An antibody Fv against a Campylobacter beta-lactamase

The target is a protein from Campylobacter iguaniorum annotated as a beta-lactamase. All structures and effects on binding described here are computed, not measured.

Target sequence: MRKLVLFLFVALFLGCANNSQNLQKSSNLQTSKPRDIKLENLEKECFNGKKEACKELADSLQSKGEFEEAAKIYDYTCVKFQYIPACLSLAHLFETGKGVKQDLNVAKDIYTRACYSGDKQSCTKIR

Starting antibody: VH: EVKLEESGGGLVQPGGSMKLSCAASGFTIPSYSTDWVRQSPEKGLEWVAEIVKLRHSIAIHYAESVKGRFTVSRDDSKSSVYLQMNSLRAEDTGIYYCSGEYVRYWGQGTLVTVSA VL: QVVLTQSPGIMSASPGEKVTITCSASSSVFYMYWFQQKPGTSPKLWIYSAHLLASGVPARFRGSGSGTSYSLTISRMEAEDAATYYCQQDNWSSTTFGGGTKLEIK

Numbering is sequential along each chain. Antibody residues are marked heavy-chain or light-chain, and unmarked residues are the target's.

The site is largely helical. At the start, heavy-chain CDR-H2 covers Glu43, Phe47, Ile73 and Tyr76, while light-chain CDR-L3 meets Val79, Lys80 and Phe81. CDR-L1 lies against Cys78, Ile84 and Arg113, with CDR-L2 beside Val106 and Asp109. Each mutant is built on the running best and compared with it.

Heavy-chain p.Leu54Pro with light-chain p.His51Tyr is expected to weaken binding. In CDR-H2, the leucine rests on Phe47, Lys72, Ile73 and Tyr76, whereas proline reaches only Phe47 and Ile73. The CDR-L2 tyrosine, like the histidine before it, only grazes the target. Reduced hydrophobic cover is a plausible cause, though the swaps are not tested separately.

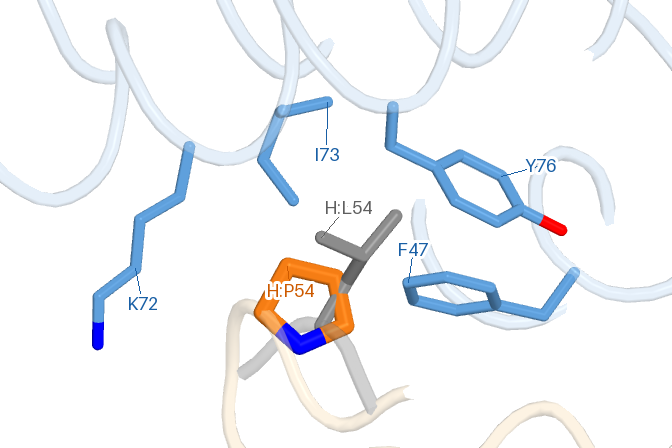
Heavy-chain p.Leu54Pro beside Phe47, Lys72, Ile73 and Tyr76, with the old side chain gray, the new one orange and target residues blue. Dashes in these pictures mark polar contacts in a single prediction; the discussion ignores those that don't recur across predictions.

The mutant carrying heavy-chain p.Leu54Asn and light-chain p.Tyr48Ile shows a predicted loss of affinity. Asparagine hydrogen-bonds to Glu43 but keeps only Phe47 of the leucine's packing partners, and heavy-chain Arg55 loses its salt bridge to Glu43. The framework isoleucine picks up Leu4. A small polar side chain probably suits the nonpolar patch under CDR-H2 poorly.

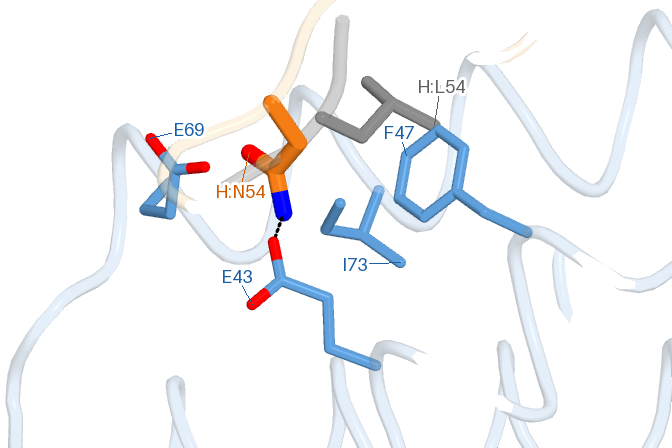
Heavy-chain p.Leu54Asn near Glu43, Phe47, Glu69 and Ile73, with the old binder laid onto the new pose.

Judged against the running best, heavy-chain p.Ile58Glu confers essentially no change in predicted binding. This CDR-H2 isoleucine only brushes Phe47, and glutamate finds no lasting partner, so the position seems peripheral. The starting antibody remains the running best.

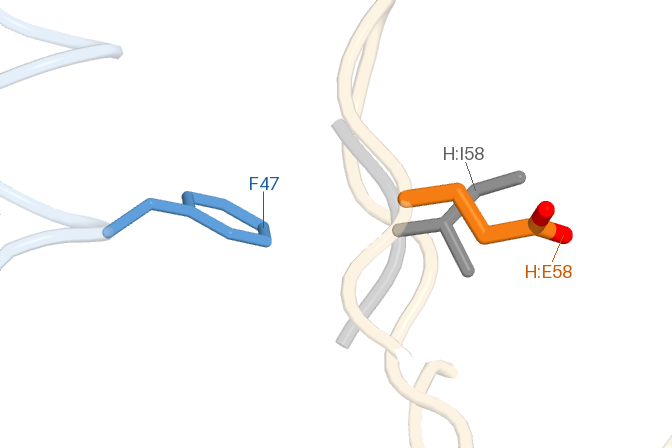
Heavy-chain p.Ile58Glu next to Phe47.

Heavy-chain p.Ser33Pro and p.Leu54Tyr, together with light-chain p.Asp90Tyr, are expected to improve binding. Heavy-chain Tyr54 gives up Lys72 and Tyr76, but keeps Phe47 and Ile73, adds Glu43 and hydrogen-bonds to Glu69. Its ring and hydroxyl appear well matched to a hydrophobic patch with an acidic rim. In CDR-L3, light-chain Tyr90 extends the aspartate's contact with Val79 to Lys80, while the CDR-H1 proline just skims Tyr76. No swap can be credited alone, and all three enter the running best.

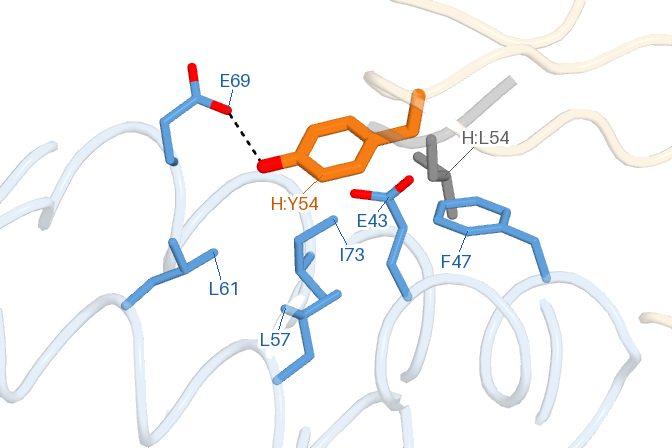
Heavy-chain p.Leu54Tyr among Glu43, Phe47, Ile73 and Glu69, with the old binder laid onto the new pose.

The light-chain p.Phe30Tyr mutant is predicted to have about the same affinity. Either CDR-L1 ring sits against Cys78, Gln82, Ile84, Cys87 and Arg113. Tyrosine gains a hydrogen bond to the Ala114 backbone but loses packing on Ala114 and Ser117 and a backbone bond to Arg113. The trade seems even, and phenylalanine stays.

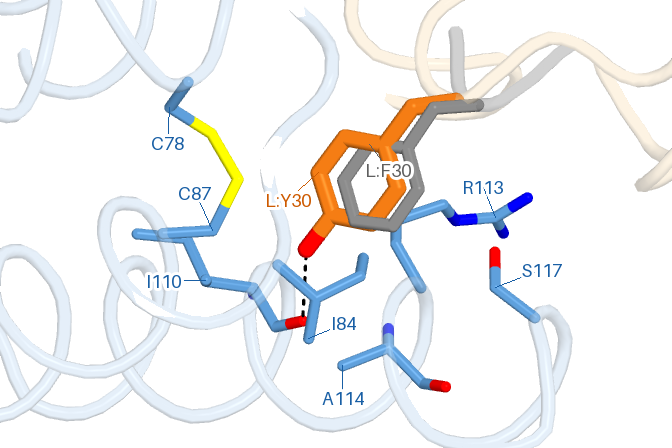
Light-chain p.Phe30Tyr among Cys78, Ile84, Cys87, Arg113 and Ala114.

Heavy-chain p.Tyr32Phe confers improved binding in the model. Removing the hydroxyl moves this CDR-H1 ring's contact from Val10 to Leu12, in the hydrophobic stretch near the target's N-terminus. Elsewhere, heavy-chain Tyr102 takes over from light-chain Tyr90 in packing on Lys80, and new backbone hydrogen bonds reach Gln82 and Arg113. The local contacts do not clearly explain the gain. The swap is carried forward.

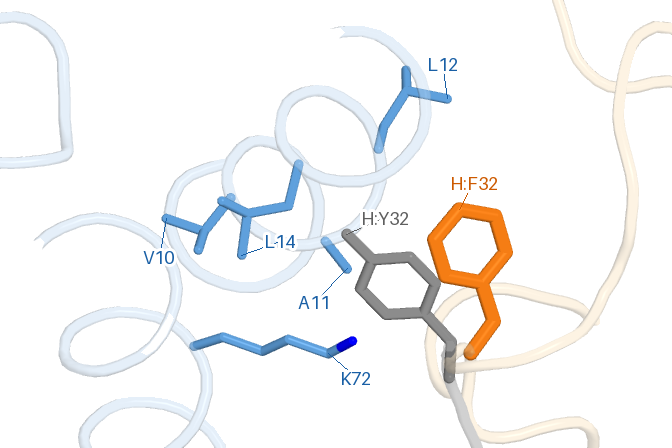
Heavy-chain p.Tyr32Phe near Val10, Leu12 and Lys72.

Light-chain p.Ser55Gly is expected to leave binding about as it is. The CDR-L2 serine touches Arg2 and glycine has no stable contact, suggesting that this encounter with the target's N-terminus matters little. Serine is retained.

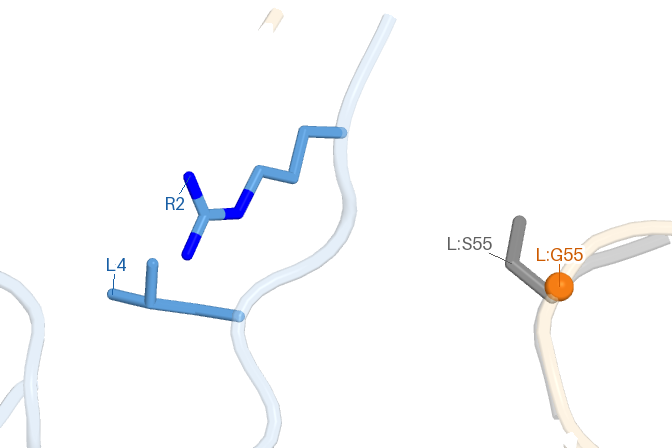
Light-chain p.Ser55Gly near Arg2 and Leu4.

The mutant combining light-chain p.Ala54Val, p.Asn91Trp and p.Trp92Leu shows a predicted drop in affinity. In CDR-L3, light-chain Trp92 spans Phe47, Asn48, Gly49, Tyr76 and Phe81, whereas leucine keeps only Phe81 and the main-chain bond to Lys80. The new light-chain Trp91 lies on Gln82 but lacks the asparagine's backbone bond to Lys80, and light-chain position 54 stays clear of the target. Losing the broad indole surface at light-chain position 92 is the likeliest cause, and the mutant is set aside.

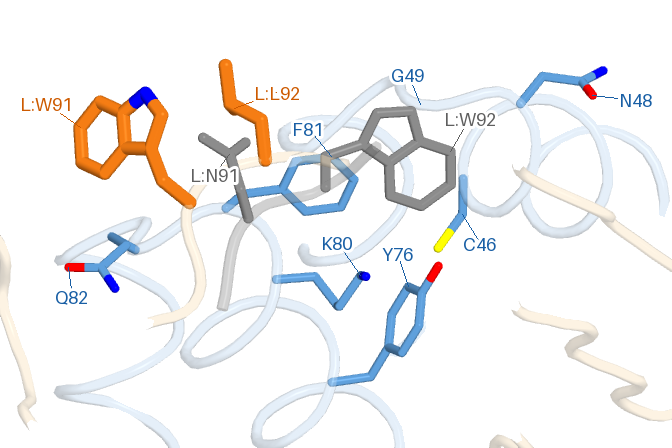
Light-chain p.Trp92Leu and p.Asn91Trp near Asn48, Tyr76, Lys80, Phe81 and Gln82.

Judged against the running best, light-chain p.Tyr31Glu with p.Ser49Gly confers stronger predicted binding. The CDR-L1 glutamate gives up the tyrosine's contact with Cys78 but forms a salt bridge with Arg113. Glycine forfeits the serine's hydrogen bond to Asp109, yet the backbones of light-chain Ala50 and His51 now bond to that aspartate, and the alanine settles on Arg113. Charge pairing and a closer approach of CDR-L2 may both contribute. Both swaps join the running best.

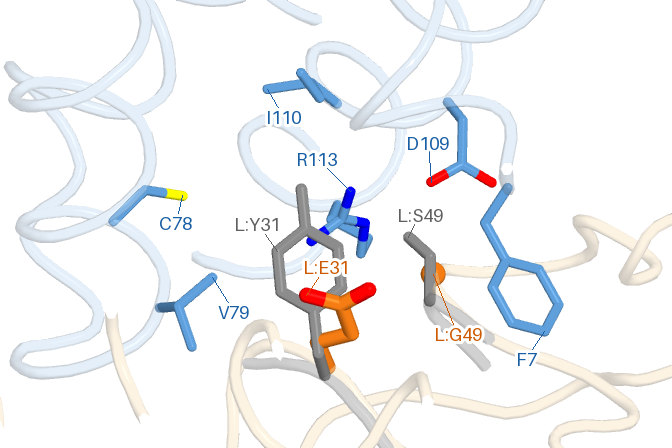
Light-chain p.Tyr31Glu and p.Ser49Gly near Cys78, Asp109 and Arg113.

Heavy-chain p.His56Tyr is expected to make little difference to binding. Where histidine grazes Glu43, tyrosine lies against Arg35, Glu40 and Glu43 and adds a backbone bond to Glu43. However, its CDR-H2 neighbours lose contacts with Tyr76 and Phe47, which may cancel the benefit. Histidine stays.

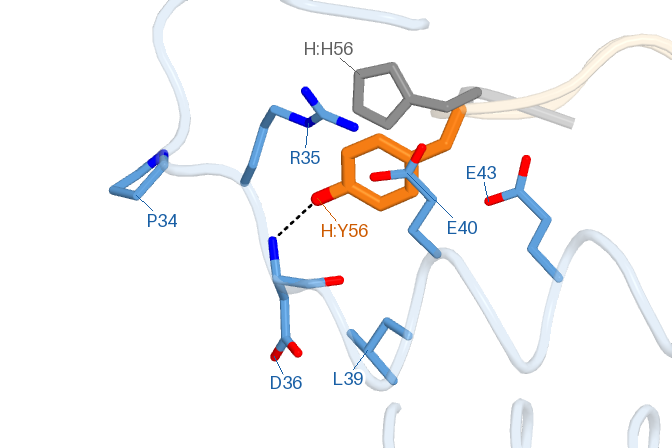
Heavy-chain p.His56Tyr near Arg35, Glu40 and Glu43, with the old binder laid onto the new pose.

The mutant with light-chain p.Met32Val, p.Gly49Ser and p.Ala50Thr has lower predicted affinity. The restored serine touches Arg113, but threonine loses the alanine's hold on both Asp109 and Arg113, and light-chain His51 also loses its backbone bond to Asp109. Light-chain position 32 makes no steady contact in either form. The extra bulk in CDR-L2 probably disturbs its fit against the helix.

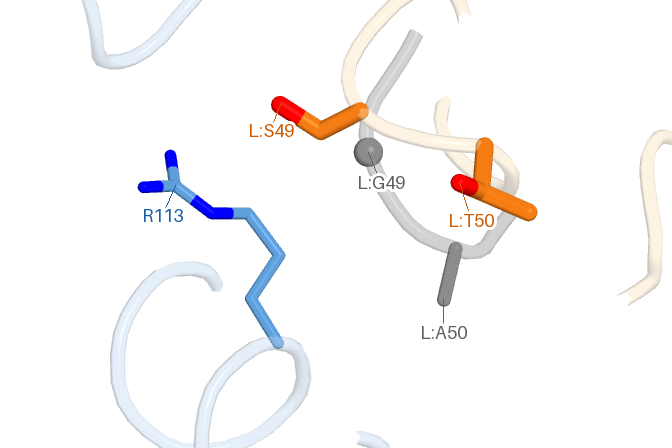
Light-chain p.Ala50Thr and p.Gly49Ser beside Arg113, with the old binder laid onto the new pose.

Heavy-chain p.Arg104Ser with light-chain p.Ala50Ile and p.Leu52Tyr confers diminished binding in the model. Isoleucine still meets Arg113 but lacks the backbone bond to Asp109. Tyrosine hydrogen-bonds to Asp109 at the cost of the leucine's packing on Val106 and Asp109. The CDR-H3 position stays off the target throughout, so the enlarged CDR-L2 residues are the more evident suspects.

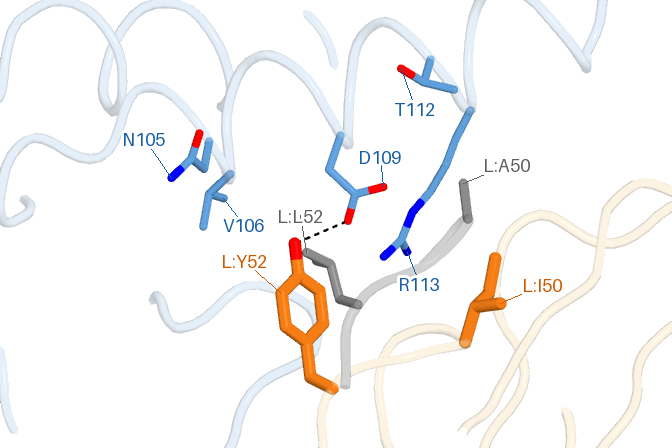
Light-chain p.Leu52Tyr and p.Ala50Ile near Val106, Asp109 and Arg113.

Light-chain p.Phe30Tyr with p.Ala50Thr is expected to weaken binding. Tyrosine gains Ser117 but leaves Cys78, Cys87 and Ala114. Threonine again has no lasting contact, and both CDR-L2 backbone bonds to Asp109 disappear. Since the tyrosine swap alone is roughly neutral in an earlier background, threonine is the likelier cause.

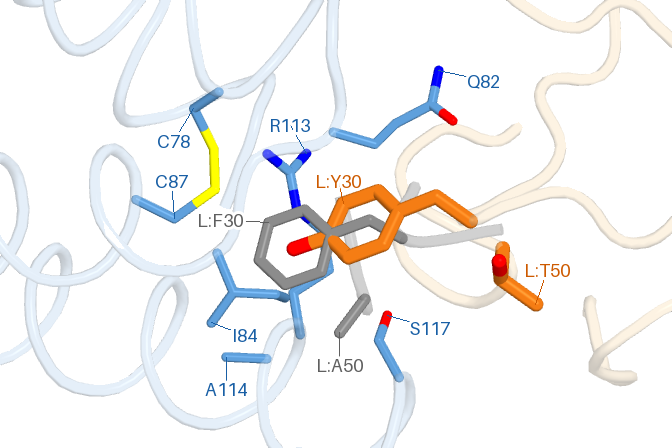
Light-chain p.Phe30Tyr and p.Ala50Thr near Cys78, Ile84, Asp109 and Arg113.

The mutant pairing heavy-chain p.Val52Pro with light-chain p.Ala50Tyr shows a large predicted loss of affinity. The CDR-H2 valine rests on Phe47 and Tyr76, and proline holds neither. Tyrosine abandons Asp109 and Arg113 and only brushes Ser117. The antibody adopts a different pose, perhaps because two separate footholds are disturbed at once.

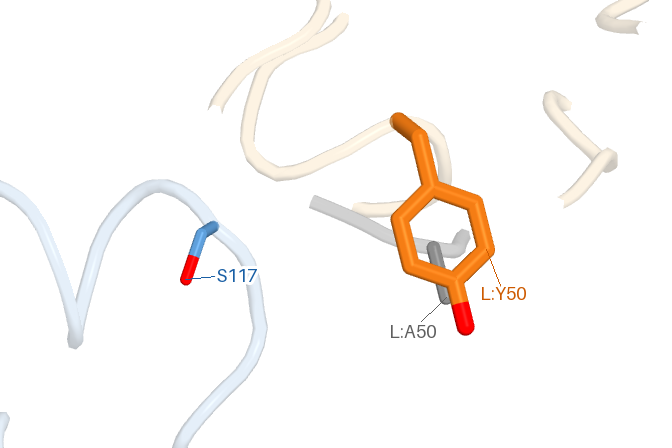
Light-chain p.Ala50Tyr near Ser117, with the old binder laid onto the new pose.

The best design overall carries heavy-chain p.Tyr32Phe, p.Ser33Pro and p.Leu54Tyr and light-chain p.Tyr31Glu, p.Ser49Gly and p.Asp90Tyr. It is predicted to bind far better than the starting antibody, with a confidently modelled interface.

Final antibody: VH: EVKLEESGGGLVQPGGSMKLSCAASGFTIPSFPTDWVRQSPEKGLEWVAEIVKYRHSIAIHYAESVKGRFTVSRDDSKSSVYLQMNSLRAEDTGIYYCSGEYVRYWGQGTLVTVSA VL: QVVLTQSPGIMSASPGEKVTITCSASSSVFEMYWFQQKPGTSPKLWIYGAHLLASGVPARFRGSGSGTSYSLTISRMEAEDAATYYCQQYNWSSTTFGGGTKLEIK

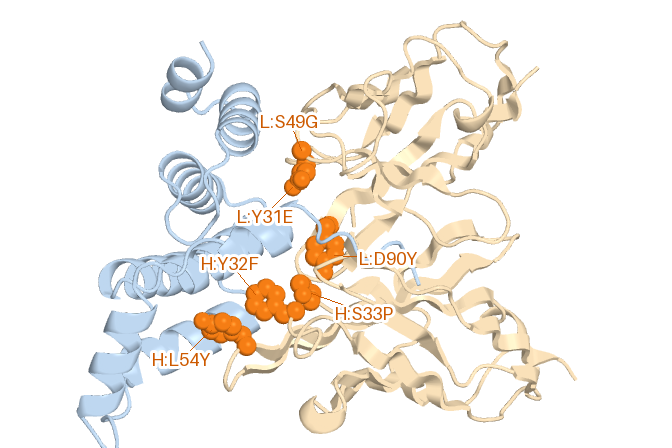
The whole final complex, with the target pale blue, the binder pale orange and side chains that differ from the start as orange spheres.

The predictions favor hydrophobic cover over Phe47, Ile73 and Tyr76, supplied by heavy-chain Val52 and Tyr54, whose hydroxyl reaches Glu69. Heavy-chain Phe32 ends up on Lys72 and Tyr76. Around Val79, Lys80 and Phe81 they favor large aromatics, light-chain Tyr90 and Trp92, with backbone hydrogen bonds and a salt bridge from heavy-chain Glu50 to Lys80. The patch at Cys78, Ile84 and Cys87 accepts either phenylalanine or tyrosine at light-chain position 30. Arg113 suits an acid at light-chain position 31, and Asp109 suits the CDR-L2 backbone, with glycine and alanine at light-chain positions 49 and 50.

The swaps to avoid, each seen only in combination, are larger residues at light-chain position 50, proline or asparagine at heavy-chain position 54, proline at heavy-chain position 52 and leucine in place of light-chain Trp92. Single swaps at the margins, at heavy-chain positions 56 and 58 and light-chain position 55, bring no predicted advantage.